A loop tryptophan, with a phenylalanine and several lysines nearby, marks this site on an NgoFVII family restriction endonuclease from Gammaproteobacteria. The binder is an 81-residue minibinder. All structures and binding outcomes here come from computed predictions, not measurements.

Target sequence: MNIRLAHNSKHGDHLALLASLIERSEESILCSGWIKPKGIQALRPAIEEALRRKAKISIISNKFHTKGNSAKTIAKWPNVTHLMATKNHRTIHSKIYYFQTGDSYSAVIGSANITQGGLSSSDELSVHIAGHLGDDIQKEIRGYLDEVQSYLRTQL

Starting binder, the first parent sequence: MMTIKEFINLPEIQKVAKNFSEEDVIWIAESVEYMSGPIPKDEEARKKHIRKFKKYALYWENDDLDEDFLDSDVDVDSYFN

Computed backbone of the complex, before any changes:
Amino acid sequence: MNIRLAHNSKHGDHLALLASLIERSEESILCSGWIKPKGIQALRPAIEEALRRKAKISIISNKFHTKGNSAKTIAKWPNVTHLMATKNHRTIHSKIYYFQTGDSYSAVIGSANITQGGLSSSDELSVHIAGHLGDDIQKEIRGYLDEVQSYLRTQL
Amino acid sequence: MMTIKEFINLPEIQKVAKNFSEEDVIWIAESVEYMSGPIPKDEEARKKHIRKFKKYALYWENDDLDEDFLDSDVDVDSYFN
Repeated sequence: MNIRLAHNSKHGDHLALLASLIERSEESILCSGWIKPKGIQALRPAIEEALRRKAKISIISNKFHTKGNSAKTIAKWPNVTHLMATKNHRTIHSKIYYFQTGDSYSAVIGSANITQGGLSSSDELSVHIAGHLGDDIQKEIRGYLDEVQSYLRTQL
Repeated sequence: MMTIKEFINLPEIQKVAKNFSEEDVIWIAESVEYMSGPIPKDEEARKKHIRKFKKYALYWENDDLDEDFLDSDVDVDSYFN
């Protein structure tokens, strides 16, 4: 298991890190309560390339914190699962990005939303965890994301 | 209580609405109602909702603003003069 800090600077940012992980992964789960148009558009090339490779992509956000154009962009992608918290759910405030390929995983957990600020222009900090399926922390991260998705599928 | 349609037609909201599509104005108003509760018909009581609408409109229009802006004490009226 490897743990490193990630932050936005002129030499590297969350956009570059997340785009690279999306492009290399068989499964990506992008959880951000806030999504702005420039944020989702910046990730679009990586997401569309991954979908062309038949990667599995899930996006988790809040309905009232996902601008309509961003939600429409996401809805046009075939085979992307987009689950949004509504007024009947607790608000999603976590910023957690999970990636899996073979027996390996990466997770990026911190302050960065899918916005221009979160991905590049604001001072944002995350941990980047990389390791193997079966690591205790990997099971905790995957368990959390599975619980959130299950919770959001309850229609209330 | 005031409906979303009545709220978005208030003069103070219409000044901001010029910069947005009708769909976005409705969506922002719905977000304000979701976060702040039903919109009061009393003019003084609804100032909180109007201020929040202006702040969220700025936030959504300007990608450089992050979520900390929404919690700030910034005088949003200075942005619309």

## Mutant 1: S31W/W60A/L65Q

The binder starts with no reliable placement on the target, so the original contacts of S31 (helix 3), W60 (helix 4) and L65 (loop) are unknown. Predicted binding is weaker. The mutant cannot be placed either, leaving no contacts to explain the result.

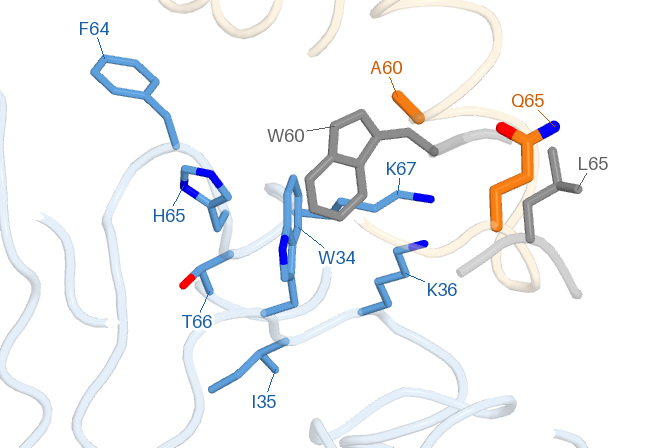
W60A/L65Q, with old side chains in gray, new ones in orange, and target residues including W34, K36 and F64 in blue. Here and below, any dashes link polar atoms that lie close in one sampled model; only those that persist from model to model count as bonds in the text.

## Mutant 2: Y59L/D66E

Binder Y59 in helix 4 becomes leucine and loop residue D66 becomes glutamate; neither has defined contacts beforehand. The modelled interaction gets much stronger, and this becomes the parent sequence. L59 rests against target W34 and makes a backbone hydrogen bond to target K36, while E66 hydrogen-bonds to the target's T115 and G117 backbone. Leucine may fit better and glutamate may reach further, but their contributions are not separated here.

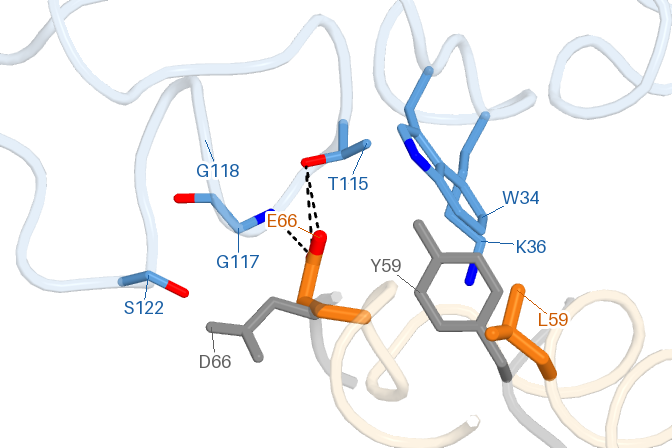
Y59L/D66E with target W34, K36, T115 and G117.

## Mutant 3: S36G

Binder S36, in helix 3, has no lasting contact with the target. Removing its side chain is predicted to strengthen binding, and the edit is kept. Glycine makes no contact either, but binder S31 replaces Y56 in bonding to the target's F64 backbone. Binder L59 now leans on target K36, while binder W60 leaves target I35. Added flexibility may let the helices settle differently.

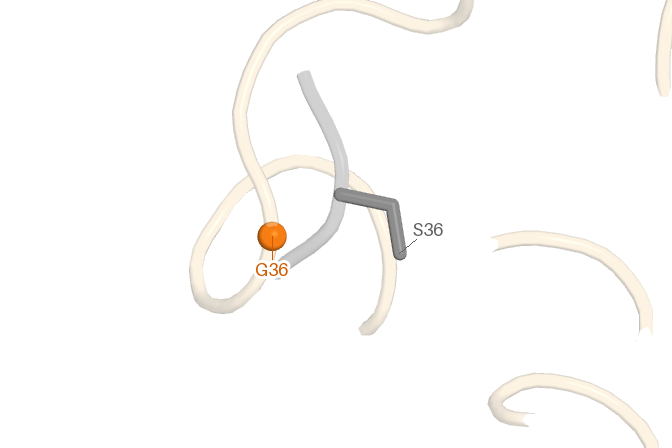
S36G, with no target residue near enough to draw.

## Mutant 4: E66N

Binder E66 bonds to the target's T115 and G117 backbone, despite lying near the like charge of target E124. With asparagine, predicted binding is much weaker. N66 holds no steady contact, and binder E67 loses its hydrogen bond to target N113. The shorter, neutral side chain probably sacrifices more in hydrogen bonding than it saves in repulsion.

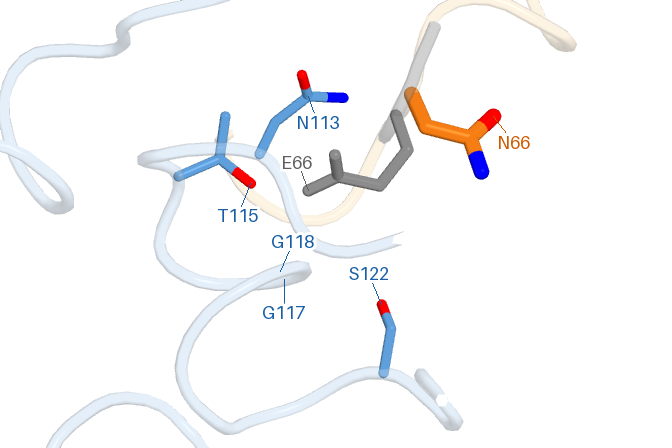
E66N with target N113, T115, G117 and G118.

## Mutant 5: V74E

An acid replaces binder V74, a loop residue that does not engage the target. The modelled interaction gets much weaker. E74 also finds no partner, and binder W27 loses its bond to the target's K63 backbone. The contacts do not explain this indirect effect.

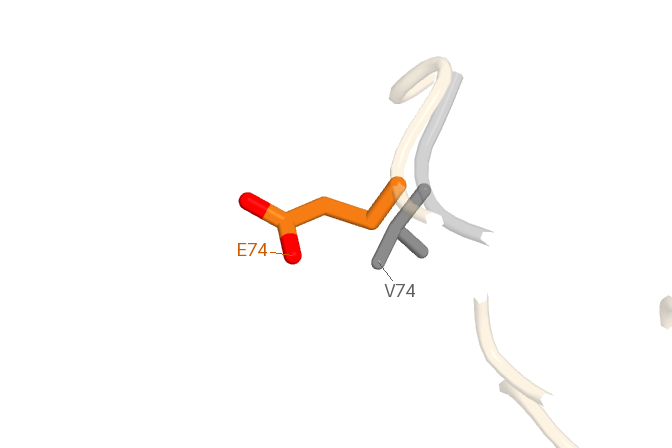
V74E, with no target residue within drawing range.

## Mutant 6: N19K/W27Y/K52Q

Binder W27, in helix 3, lies against target F64, T66 and K67 and bonds to the K63 backbone. Binder N19 (helix 2) and K52 (helix 4) are outside the interface. Predicted binding is stronger, and all three edits join the parent sequence. Y27 hydrogen-bonds along the target backbone from K63 to K67, and binder D24 and Y56 settle against target K67 and H65, respectively. As K19 and Q52 make no contacts, the fit of tyrosine to this loop is a plausible cause, though it is not tested alone.

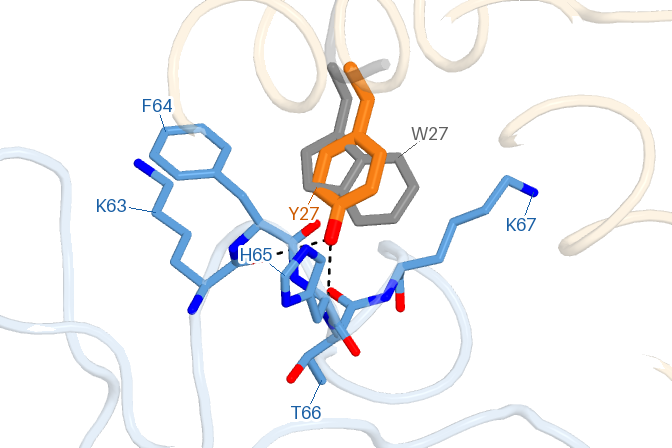
W27Y with target residues K63 through K67.

## Mutant 7: E66R

This edit reverses the charge of binder E66, which now bonds to the target's G118 backbone as well as T115 and G117. It is predicted to weaken binding greatly, and no reliable complex emerges. Arginine might attract target E124, but it is bulkier and cannot accept hydrogen bonds from backbone amides, which probably matters more.

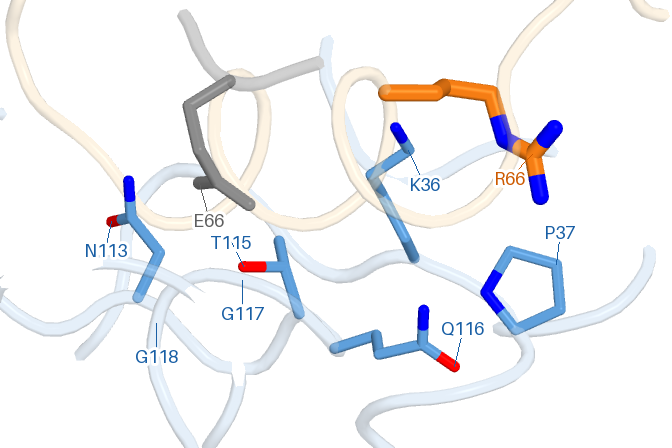
E66R laid onto the parent's pose, with target T115, Q116, G117 and G118.

## Mutant 8: L59V/D63S/E66D

Three binder side chains shrink. L59 contacts target W34 and K36, loop residue D63 touches target Q116 and forms a salt bridge with K38, and E66 holds the target's T115 segment. Predicted binding is far weaker, with no dependable placement. Lost packing, charge pairing or reach could each contribute.

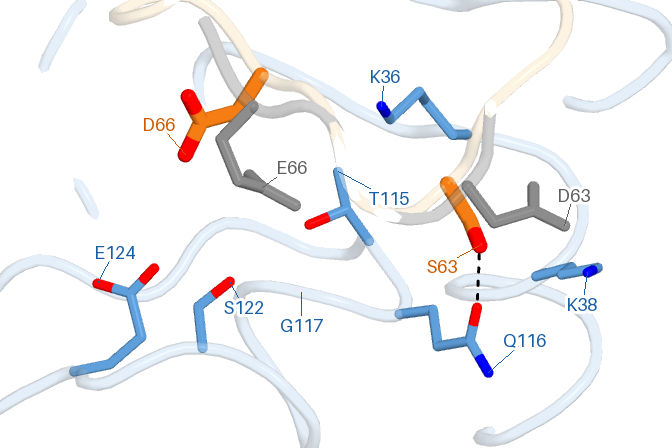
D63S/E66D with target K38, T115, Q116 and G117.

## Mutant 9: Y56I/E66R

Binder Y56, in helix 4, sits against target W34 and H65 and hydrogen-bonds to the latter; E66 again gives up its place at target T115. The modelled interaction weakens sharply, and the binding geometry becomes uncertain. Since E66R does this alone, the mutant says little about isoleucine at position 56.

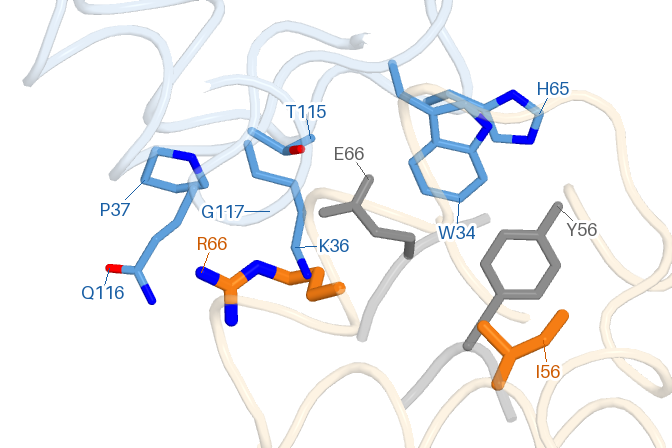
Y56I/E66R laid onto the parent's pose, with target W34, H65, T115 and G117.

## Mutant 10: L59Y/D63E/E66D

Binder L59, on target W34, and E66, at target T115, revert to their starting residues, while the acid paired with target K38 lengthens. Together the edits are predicted to weaken binding greatly. Like the start, the mutant has no reliable placement, suggesting that L59, E66 or both remain necessary, although D63E may also contribute.

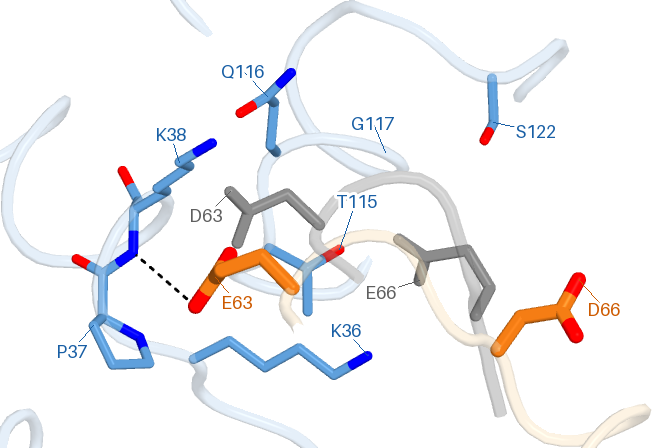
D63E/E66D with target K38, T115, Q116 and G117.

## Mutant 11: W60R

Binder W60, in helix 4, spans target W34, K36, H65 and K67. Arginine makes predicted binding much weaker. The binder shifts, with R60 touching target F64 and bonding to its backbone. Binder D64 gains a salt bridge to target K38, but binder D24 loses its bridge to target K67. The broad indole probably braces two target loops as a flexible cation cannot.

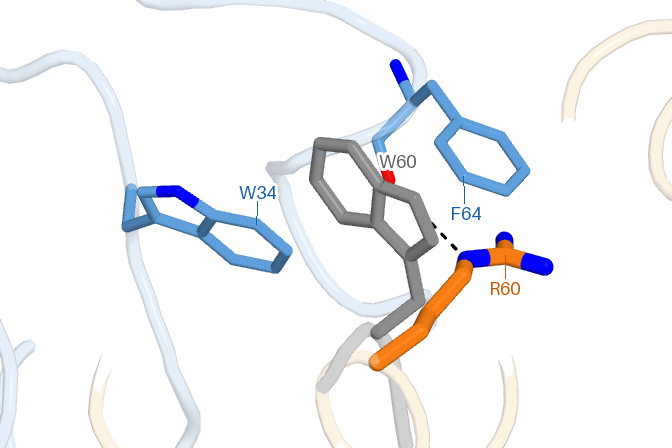
W60R with target W34 and F64, the parent laid onto the new pose.

## Mutant 12: A45K

Lysine replaces binder A45, a helix 4 residue with no persistent target contact. Predicted binding is essentially unchanged, and the edit is not kept. K45 also stays clear of the target, which probably explains the tolerance.

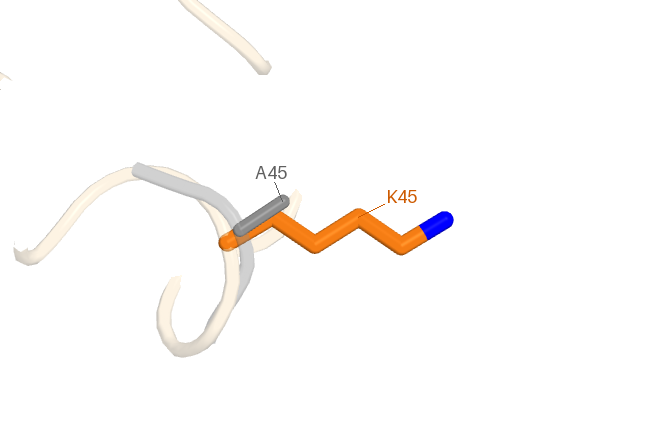
A45K, with no target residue close enough to show.

## Mutant 13: E23R/D24N

In binder helix 3, E23 grazes target K72 and D24 forms a salt bridge with target K67. The modelled interaction gets weaker. R23 has no steady partner, and N24 still touches K67 but without the bridge. Losing negative charge beside these lysines is a likely cause, though neither edit is isolated.

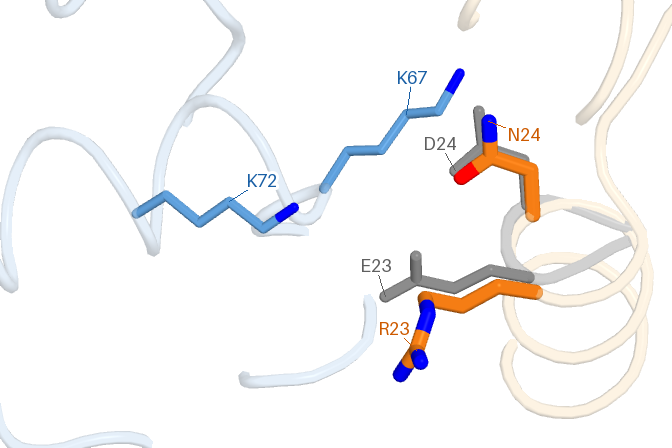
E23R/D24N with target K67 and K72.

## Mutant 14: D24E/E33Q

Binder D24, paired with target K67, lengthens, and E33, a helix 3 residue outside the interface, loses its charge. Predicted binding is far weaker. E24 keeps the salt bridge, but the binder shifts and its Y27 loses bonds to the target's K63 and F64 backbone. The longer acid may displace the helix, though E33Q could play a part.

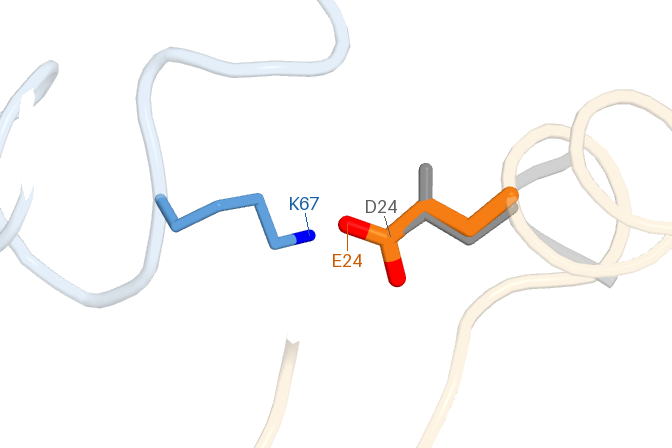
D24E with target K67, the parent laid onto the new pose.

## Mutant 15: S31Q

Binder S31 hydrogen-bonds from helix 3 to the target's F64 backbone. Glutamine is predicted to weaken binding severely. Q31 makes no lasting contact, and the binder moves, parting its D24 from target K67 and its Y27 from the target's K63 backbone. This close approach probably requires a small side chain.

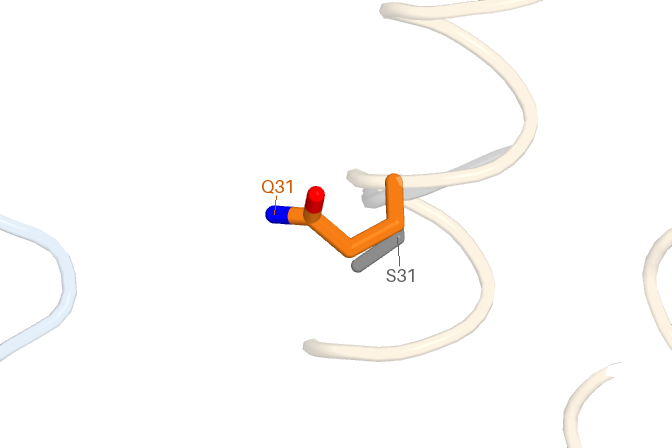
S31Q, the parent laid onto the new pose, with no target residue near enough to draw.

## Mutant 16: D24M/Y34M/L59Y

Binder Y34, in helix 3, lies against target F64 and K87 and hydrogen-bonds to T91. It changes along with D24, the partner of target K67, and L59, which covers target W34. The modelled interaction gets much weaker, and no trustworthy placement remains. Lost polar contacts and added bulk at position 59 are both possible causes.

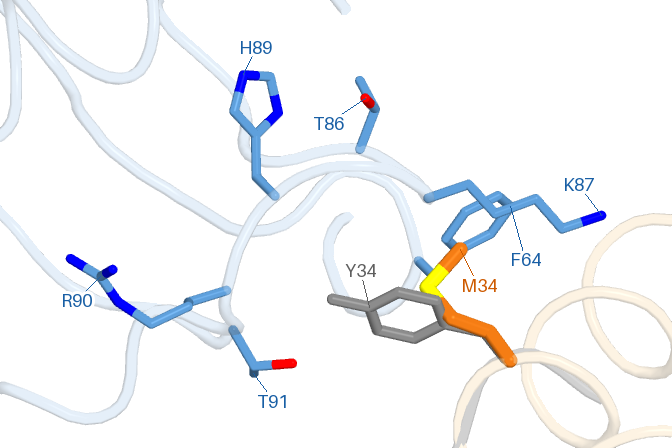
Y34M laid onto the parent's pose, with target F64, K87 and T91.

## Final design and target preferences

Mutant 6 is the best design, with far stronger predicted binding than the start and a confidently modelled interface. It carries N19K/W27Y/S36G/K52Q/Y59L/D66E.

Final sequence: MMTIKEFINLPEIQKVAKKFSEEDVIYIAESVEYMGGPIPKDEEARKKHIRQFKKYALLWENDDLEEDFLDSDVDVDSYFN

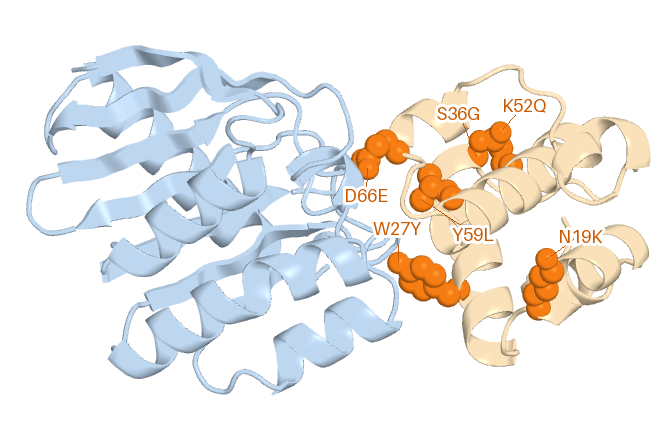
The final complex, with the target in pale blue, the binder in pale orange and side chains that differ from the start as orange spheres.

The predictions favor a hydrophobic cluster around target W34, with tryptophan at binder position 60 and probably leucine at 59, joined by Y56 and L70. Beside it, they favor glutamate at binder position 66 to reach target T115 and the G117–G118 backbone. Binder acids D24, D63 and E67 pair with target K67, K38 and K95, respectively, though none is tested alone. Along the target's F64 loop, the favored binder has tyrosine at 27, a small serine at 31 and the original tyrosine at 34, with glycine at 36 apparently helping indirectly.

The predictions disfavor arginine at binder position 60, a shorter or positive residue at 66, bulk at 31 and, less certainly, any replacement of D24 or L59. Positions outside the interface also call for care: lysine is tolerated at 45, but glutamate at 74 is predicted to weaken binding greatly.